# A Strand-Pairing Interface on a Bacterial 6-Carboxy-5,6,7,8-Tetrahydropterin Synthase

The most distinctive feature of this site is an aspartate. It lies in a loop between a leucine and an asparagine, and it offers a binder a negative charge set among largely nonpolar neighbours. The target that carries it is the bacterial enzyme 6-carboxy-5,6,7,8-tetrahydropterin synthase, and the binder is a minibinder of 86 residues. Nothing here is measured: the complexes are computer models, and each verdict on binding is a prediction drawn from scoring them.

Target sequence: MAAYRVVVEKDYLVFAAGHFITYGDQCEGLHGHNYRARVEVEGELDENSYVFDFVTLKRIMRRLVDEIDHKMLLPLDNPFLELREANGEVEVRYRDRRYVFPRDDVVLLPIPNTTAEMLATYLAGRLKAELAQHGKGNLTALAVEVEESFGQSAWYREPLKP

Starting binder sequence: GKIKRFTIVLSSIDPNAKETISVAKRDEDGKRYRVKIKVTGYDPDKDGKVIAEVELKDLDTGEEKKFETLEARYEDGKLKLTLRQQ

Backbone model:
Amino acid sequence: MAAYRVVVEKDYLVFAAGHFITYGDQCEGLHGHNYRARVEVEGELDENSYVFDFVTLKRIMRRLVDEIDHKMLLPLDNPFLELREANGEVEVRYRDRRYVFPRDDVVLLPIPNTTAEMLATYLAGRLKAELAQHGKGNLTALAVEVEESFGQSAWYREPLKP
Amino acid sequence: GKIKRFTIVLSSIDPNAKETISVAKRDEDGKRYRVKIKVTGYDPDKDGKVIAEVELKDLDTGEEKKFETLEARYEDGKLKLTLRQQ
Repeated sequence: MAAYRVVVEKDYLVFAAGHFITYGDQCEGLHGHNYRARVEVEGELDENSYVFDFVTLKRIMRRLVDEIDHKMLLPLDNPFLELREANGEVEVRYRDRRYVFPRDDVVLLPIPNTTAEMLATYLAGRLKAELAQHGKGNLTALAVEVEESFGQSAWYREPLKP
Repeated sequence: GKIKRFTIVLSSIDPNAKETISVAKRDEDGKRYRVKIKVTGYDPDKDGKVIAEVELKDLDTGEEKKFETLEARYEDGKLKLTLRQQ
């Protein structure tokens, strides 16, 4: 059975975001990237000879990217960070280092670290949930790429059927 | 249900701020959880009694679970939680 892949890569699928990574017994200083997202969806053709409607796919991806654009990204599942949310603010601590942000400047992500791999995984999970709402039985896989700088990116790929 | 205990090091606690605290911790069996704690009461004169709502997310499966707070106390910079799975 032939399988098809559709790809969306658009200039507006960019999110400028601040972050830092924990690694080993260290934590990076706060910095940011102009990240770019690219998405692939695989499957068989539907009754209109499409894998999935490009207009719908672009709209979903733009919304997901816009939610994290111009934000400080913080990983809820990180074992080295203490996160406190109170009085319209988010405080994050790593040992003696402390940051405080307005709550509206922050996105708290259900991932262990804000690596390109985990951002790709996060966006893929969100996309998977959206596709299930629109999905016919023809989709077989999805993948999301997050590029953190030119030539440096991570892909996450997941089957949509067992 | 199962009893789980966690100790969280906190420099301070302020129930009037309606704080939500999120930390990743291991239980006694080594299983990893995100422990999300919303503090609504603290009485240092009653052995450091704390009133808190606690939610756990299993970090291996992603499953969120509700737990009953059996006891919560804050003394000597530590919040100690005893929870029972509902």

The aspartate is Asp77 of the target, in a loop with Leu76, Asn78 and Pro79. Next to this loop runs a target strand, Glu82 to Ala86, in which charged and nonpolar side chains are mixed. Arg93 and Leu108 lie on other strands, and Asn87, Arg95 and Pro110 in loops.

In the starting model, binder strand 2 lies along the target strand. Thr20 pairs backbone to backbone with target Glu85, and Ser22 does the same with Leu83. Binder Glu19 forms a salt bridge with target Arg84 and packs against Ala86, while the backbone of Ser12 hydrogen-bonds to Arg84. At the loop, binder Arg34 and Lys57 both form salt bridges with Asp77. Arg34 also packs on Leu76, Leu59 on Asp77, and Ala24 on Pro79.

Each step below applies one or more swaps to the parent, the best design so far.

## 1. Binder positions 19 and 34

The first step puts tyrosine in place of Glu19 and lysine in place of Arg34. In the parent, Glu19 forms a salt bridge with target Arg84 and packs on Ala86, and Arg34 packs on Leu76 while pairing with Asp77.

Predicted binding is reduced, and the parent stays. The model no longer settles on a trustworthy interface, so no new contacts can be read. Lysine keeps the positive charge at 34, whereas tyrosine gives up the negative charge facing Arg84; that loss may contribute, but the two swaps cannot be separated.

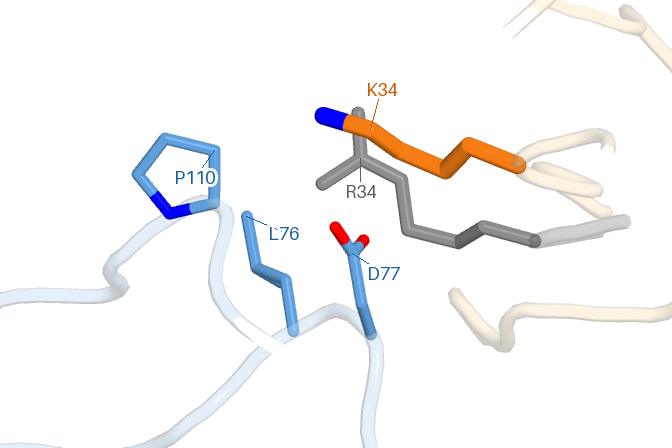
Lysine in place of binder Arg34, near target Leu76, Asp77 and Pro110; the old side chain is gray, the new one orange and the target's residues blue. Dashes in these pictures mark polar contacts in a single prediction; the text follows the consensus of the predictions, so the two can differ.

## 2. Binder position 39

Isoleucine takes the place of Val39, on binder strand 3. The valine has no lasting contact with the target.

The variant ranks worse than the parent, which is kept. Its placement on the target is uncertain. Isoleucine is only slightly larger than valine and equally nonpolar, and the contacts do not explain the result.

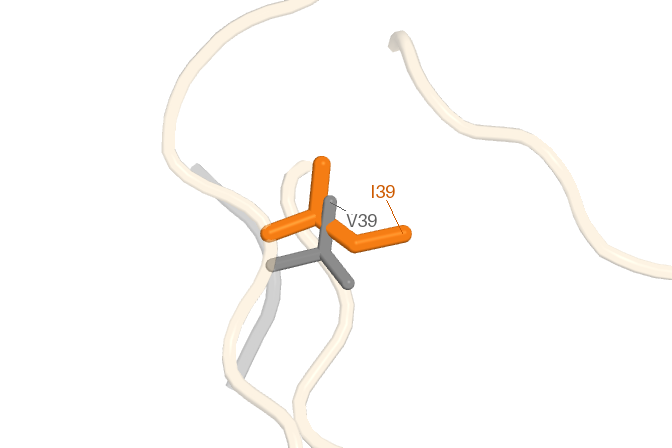
Isoleucine in place of binder Val39, with no target residue close enough to be drawn.

## 3. Binder position 59

Glutamine replaces Leu59, a loop residue that packs on target Asp77.

Predicted binding is improved, and the glutamine is carried forward. Gln59 still packs on Asp77. Elsewhere, binder Ser11 gains a hydrogen bond to Glu82, Ile21 now packs on Arg84, and Arg34 on Pro110. A likely reason is polarity: an amide suits a charged aspartate better than leucine's hydrocarbon side chain does.

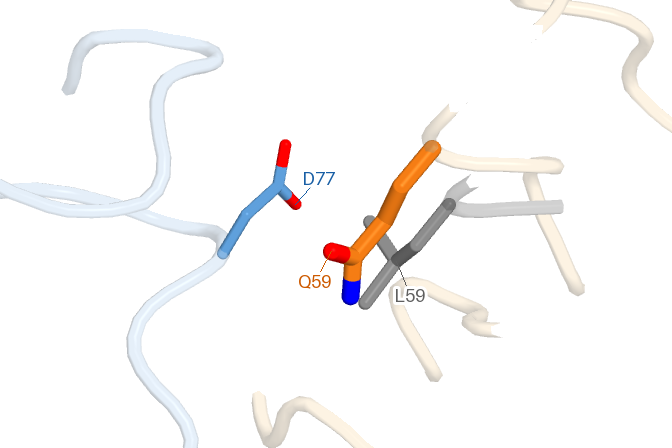
Glutamine in place of binder Leu59, beside target Asp77.

## 4. Binder positions 19 and 59

This step combines aspartate in place of Glu19 with methionine in place of Gln59. Glu19 packs on target Arg84 and forms a salt bridge with it; Gln59 packs on Asp77.

The pair ranks far worse, and the parent is unchanged. The binding pose is no longer predicted with confidence. Aspartate keeps the charge of glutamate but is shorter, so it may reach Arg84 less well. Methionine changes the other contact at the same time, and the share of each swap is unknown.

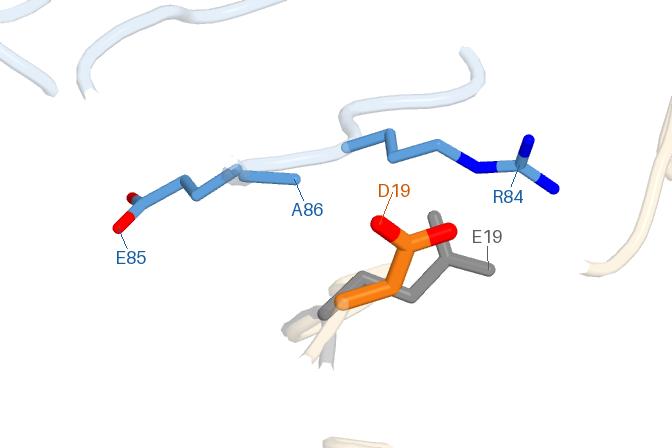
Aspartate in place of binder Glu19, near target Arg84, Glu85 and Ala86.

## 5. Binder positions 11 and 12

Isoleucine replaces Ser11 and alanine replaces Ser12, both in a binder loop. Ser11 hydrogen-bonds to target Glu82, partly through its backbone, and to Arg93, on which it also packs. The backbone of Ser12 hydrogen-bonds to Arg84.

Predicted binding is greatly reduced, so both serines remain in the parent. The model offers no dependable contacts for the new residues. Isoleucine's side chain cannot form hydrogen bonds, a plausible handicap between a glutamate and an arginine, though the alanine may matter too.

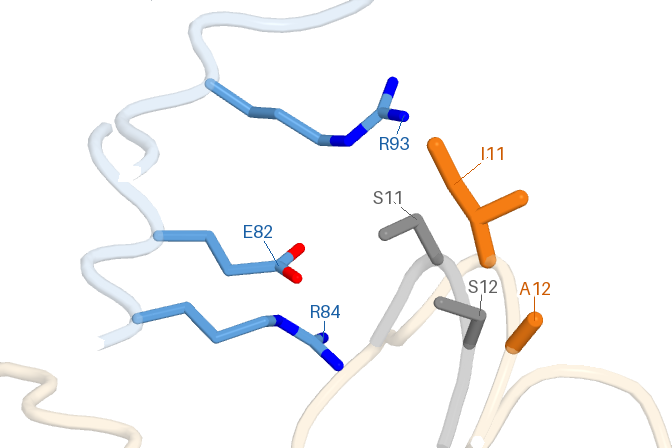
Isoleucine in place of binder Ser11 and alanine in place of Ser12, laid onto the parent's pose near target Glu82, Arg84 and Arg93.

## 6. Binder positions 17 and 59

Here valine stands in place of Ala17 and histidine in place of Gln59. Ala17, in a loop, has no steady target contact, while Gln59 packs on Asp77.

The double swap ranks far worse than the parent and is dropped. How the variant would sit on the target is unclear. Histidine is itself polar, so loss of polarity at 59 is not an obvious cause, and the contacts leave the result unexplained.

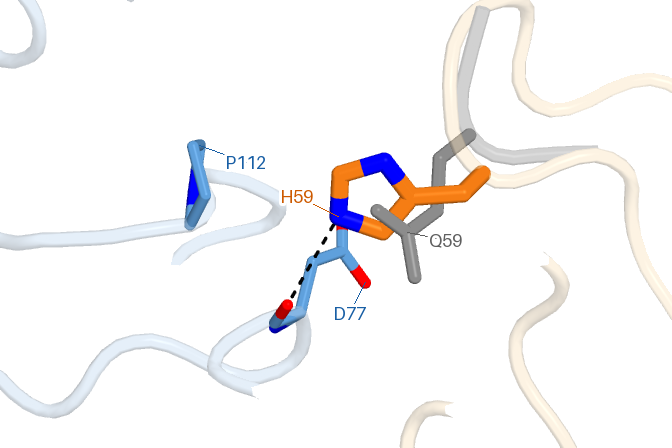
Histidine in place of binder Gln59, near target Asp77 and Pro112.

## 7. Binder positions 10, 24 and 34

Three swaps come together: phenylalanine in place of Leu10, proline in place of Ala24 and tyrosine in place of Arg34. Leu10 packs on target Glu82, and Ala24 on Asp77 and Asn78. Arg34 packs on Leu76 and Pro110 and forms a salt bridge with Asp77.

Predicted binding falls by a large margin, and the parent stands. No reliable interface emerges. Proline is a poor fit for a strand because its backbone has no N–H to donate, which may be part of the cause, but three simultaneous changes leave the blame undivided.

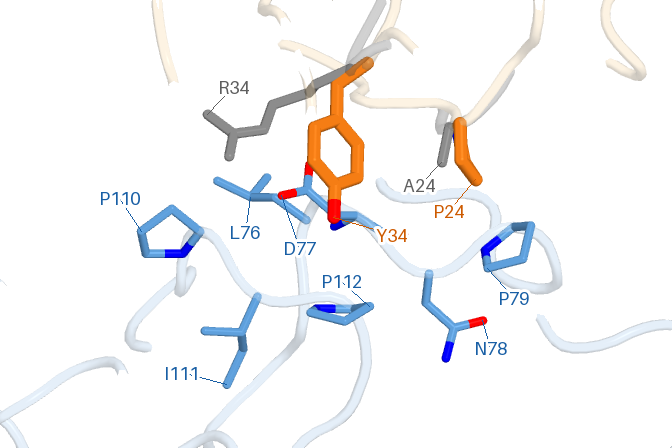
Proline in place of binder Ala24 and tyrosine in place of Arg34, laid onto the parent's pose near target Leu76, Asp77, Asn78, Pro79, Pro110, Ile111 and Pro112.

## 8. Binder position 22

Aspartate replaces Ser22, the strand residue that pairs backbone to backbone with target Leu83.

This single swap ranks far worse, and serine is retained. The modelled pose is too doubtful to show whether the pairing survives. A charged carboxylate is probably ill suited to a place beside leucine.

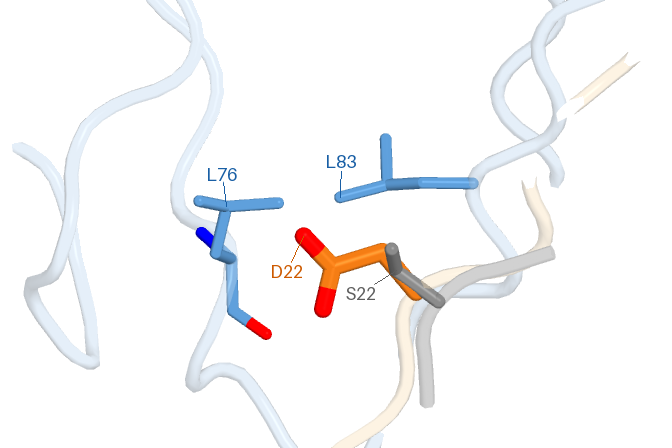
Aspartate in place of binder Ser22, laid onto the parent's pose near target Leu76 and Leu83.

## 9. Binder positions 11 and 20

Arginine takes the place of Ser11, and serine that of Thr20. Ser11 bonds to target Glu82 and Arg93 and packs on the latter; Thr20 pairs through its backbone with Glu85.

Predicted binding is improved, and both swaps enter the parent. Arg11 packs on Arg93 despite the like charge, hydrogen-bonds to the backbone of Arg95 and forms a salt bridge with Asp96. Ser20 keeps the pairing with Glu85, and binder Val23 now packs on Glu82. The new opposite-charge contact with Asp96 may help, although serine at 20 arrives in the same step.

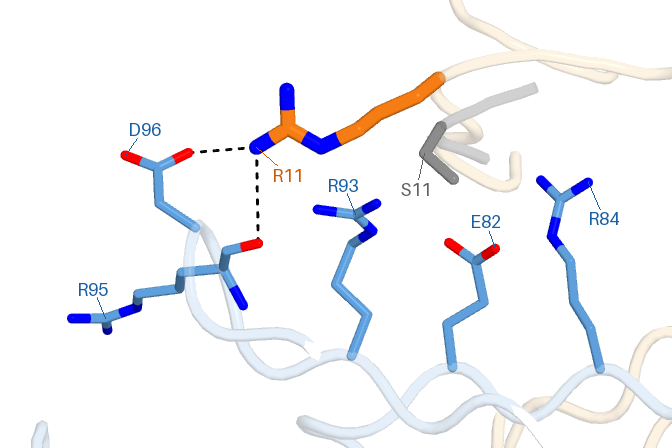
Arginine in place of binder Ser11, near target Glu82, Arg84, Arg93, Arg95 and Asp96.

## 10. Binder position 19

Leucine replaces Glu19, which packs on target Arg84 and forms a salt bridge with it.

The variant ranks far worse, and glutamate stays in the parent. The interface is not resolved with any certainty. In this parent, the likely cost is the charge: leucine cannot form a salt bridge with Arg84.

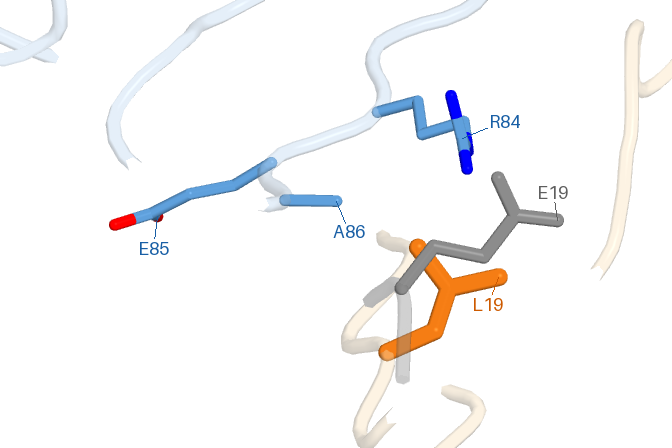
Leucine in place of binder Glu19, near target Arg84, Glu85 and Ala86.

## 11. Binder positions 9, 22 and 23

This step places arginine for Val9, tyrosine for Ser22 and alanine for Val23. Val9 makes only slight contact with target Glu82, Ser22 pairs through its backbone with Leu83, and Val23 packs on Glu82.

The triple variant ranks better and becomes the parent. Tyr22 keeps the backbone pairing, packs on Leu76, Leu83 and Leu108, and hydrogen-bonds to Glu85. Arg9 still only grazes Glu82, and Ala23 lightly meets Leu76. Binder Ala24 regains packing on Pro79, while Glu19 and Ile21 lose theirs on Arg84. Tyrosine's large aromatic ring plausibly suits the three leucines, but the swaps are not tested apart.

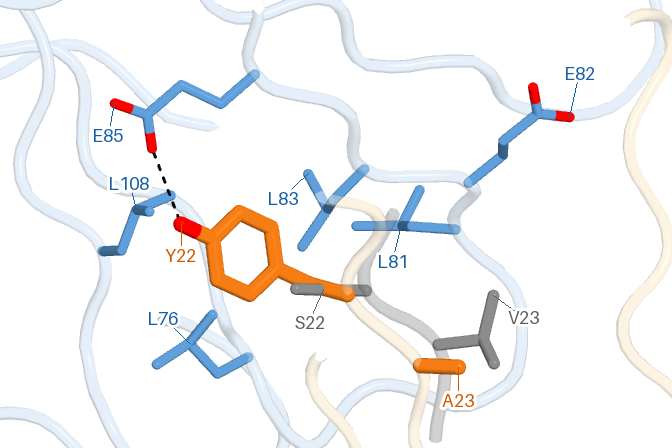
Tyrosine in place of binder Ser22 and alanine in place of Val23, near target Leu76, Leu81, Glu82, Leu83, Glu85 and Leu108.

## 12. Binder position 19 again

Leucine again replaces Glu19, now in a parent that carries Arg9, Tyr22 and Ala23. Glu19 still forms its salt bridge with target Arg84.

This time predicted binding is improved, and leucine is carried forward. Leu19 touches Arg84, Glu85 and Ala86 only lightly. The backbone of Arg9 gains a hydrogen bond to Arg84, and Ile21 packs on Arg84 again. Against this, Leu10 loses its packing on Glu82, Arg11 its salt bridge with Asp96, and Ser12 its backbone bond to Arg84. The same swap fares oppositely in the two parents, so its effect appears to depend on the surrounding residues; the mixed contacts do not say how.

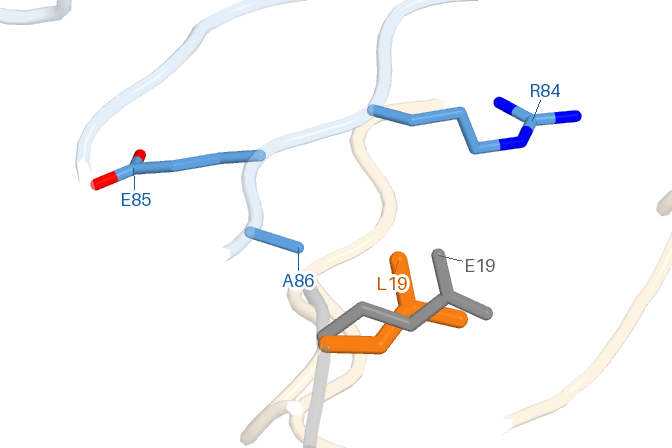
Leucine in place of binder Glu19 in the later parent, near target Arg84, Glu85 and Ala86.

## 13. Binder positions 9, 17 and 24

Lysine replaces Arg9, isoleucine Ala17 and aspartate Ala24. The backbone of Arg9 hydrogen-bonds to target Arg84, Ala17 brushes Ala86 and Asn87, and Ala24 packs on Asp77, Asn78 and Pro79.

The combination ranks far worse, and the parent is kept. The model gives no firm placement. An aspartate at 24 would bring a second negative charge close to Asp77, a probable source of repulsion, though its share cannot be isolated.

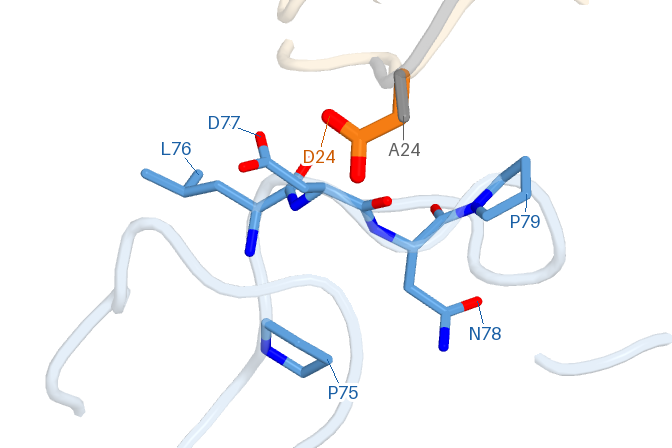
Aspartate in place of binder Ala24, laid onto the parent's pose near target Pro75, Leu76, Asp77, Asn78 and Pro79.

## 14. Binder positions 22 and 34

Aspartate replaces Tyr22 and leucine replaces Arg34. Tyr22 packs on target Leu76, Leu83 and Leu108, pairs with the Leu83 backbone and hydrogen-bonds to Glu85. Arg34 packs on Leu76 and Pro110 and forms a salt bridge with Asp77.

Predicted binding is sharply reduced, and neither swap is kept. The contacts of the new residues cannot be trusted. Leucine has no charge to offer Asp77, which may weaken the loop contact, but the simultaneous loss of the tyrosine clouds the reading.

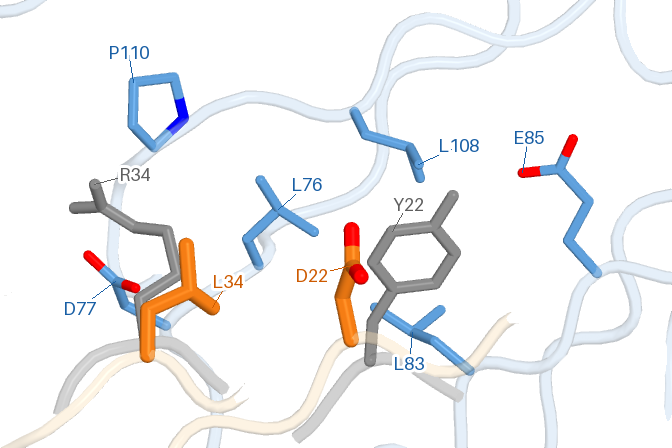
Aspartate in place of binder Tyr22 and leucine in place of Arg34, laid onto the parent's pose near target Leu76, Asp77, Leu83, Glu85, Leu108 and Pro110.

## 15. Binder positions 17 and 22

Glycine replaces Ala17, which lightly touches target Ala86 and Asn87. Threonine replaces Tyr22, with its packing on three leucines, its backbone pairing with Leu83 and its hydrogen bond to Glu85.

The variant ranks far worse, leaving the parent as it is. Its interface remains undefined. Threonine is much smaller than tyrosine and has no ring to cover the leucines, a reasonable partial explanation, with glycine's contribution unknown.

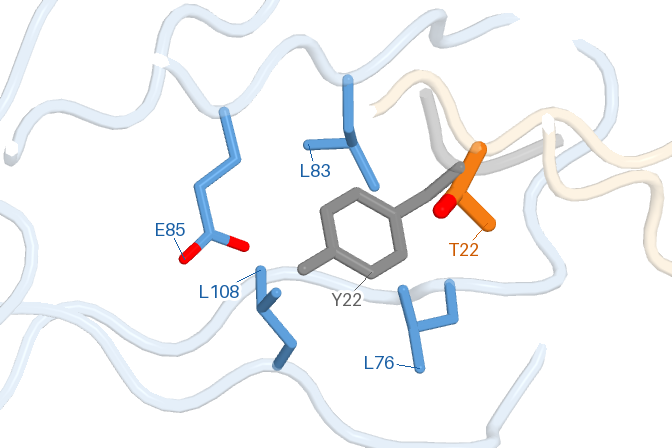
Threonine in place of binder Tyr22, near target Leu76, Leu83, Glu85 and Leu108.

## 16. Binder position 24

Glutamate alone replaces Ala24, which packs on target Asp77, Asn78 and Pro79.

Predicted binding is greatly reduced, and alanine remains. The pose cannot be assigned with confidence. As the only change, the swap itself is responsible for the prediction; repulsion between glutamate and Asp77 is the likely reason.

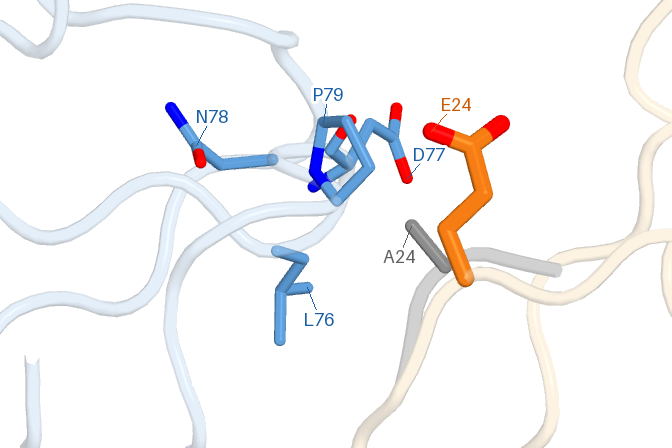
Glutamate in place of binder Ala24, near target Leu76, Asp77, Asn78 and Pro79.

## 17. Binder positions 17 and 34

Tyrosine replaces Ala17, and phenylalanine replaces Arg34. Ala17 barely reaches target Ala86 and Asn87, while Arg34 packs on Leu76 and Pro110 and pairs with Asp77.

The variant ranks far worse, and the parent is retained. Here the new contacts can be read, in a shifted pose. Tyr17 packs on Asn87, and Phe34 on Asp77, Asn78 and Pro79. Binder Leu10 packs on Arg84, Ala23 on Glu82, and Lys57 forms a salt bridge with Asp77. Lost are Arg11's packing on Arg93, Tyr22's hydrogen bond to Glu85 and Ala24's packing on Asp77. Phenylalanine adds surface but no charge to pair with Asp77, which may count against it; the tyrosine's part is unresolved.

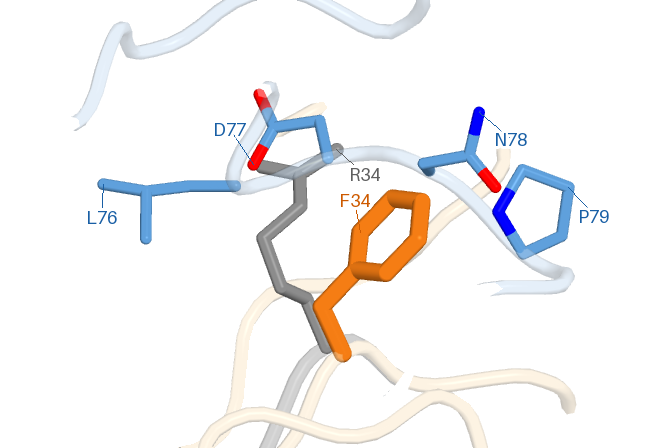
Phenylalanine in place of binder Arg34, with the old binder laid onto the new pose near target Leu76, Asp77, Asn78 and Pro79.

## The best design

The best design is the one reached in step 12, and it ranks far better than the start. It differs by Arg9, Arg11, Leu19, Ser20, Tyr22, Ala23 and Gln59.

Final binder sequence: GKIKRFTIRLRSIDPNAKLSIYAAKRDEDGKRYRVKIKVTGYDPDKDGKVIAEVELKDQDTGEEKKFETLEARYEDGKLKLTLRQQ

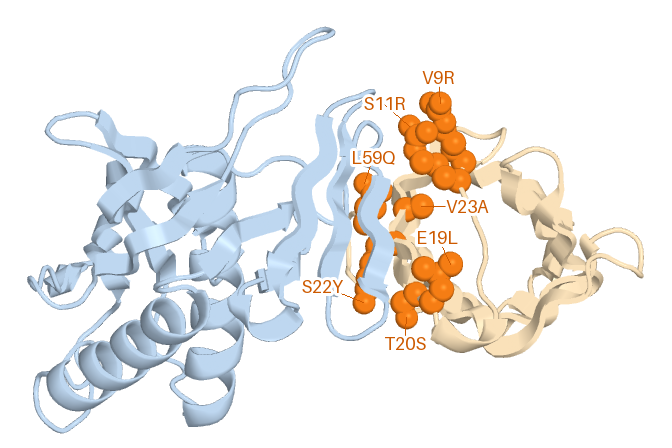
The whole final complex, with the target in pale blue, the binder in pale orange and the side chains that differ from the start as orange spheres.

## What this target wants from a binder

The predictions favor a binder strand paired with target residues Leu83 to Glu85, anchored by the backbones of positions 20 and 22. At 22 they favor a large aromatic side chain that covers Leu76, Leu83 and Leu108. Tyrosine arrives there with other swaps, so its credit is shared, but aspartate fares badly even alone in the serine parent.

Around Asp77, the predictions favor a small, neutral residue at 24 and a positive, long side chain at 34. Glutamate alone at 24 is strongly disfavored, and aspartate and proline also fail there in combinations. Every replacement of Arg34 fails, lysine included, but always beside another swap. At 59, glutamine is favored over leucine by a clean comparison; methionine and histidine fail only in company.

Near Arg93, arginine at 11 is acceptable despite the like charge, and it belongs to an improved pair. Position 19 depends on context: leucine is favored only once Arg9, Tyr22 and Ala23 are present. Position 17 is best left as alanine, though none of its replacements is tested alone. Even Val39, away from the interface, is better left unchanged.

In short, the predictions favor keeping the strand pairing, covering the leucines, meeting Asp77 with positive or polar groups, and keeping negative charge away from it.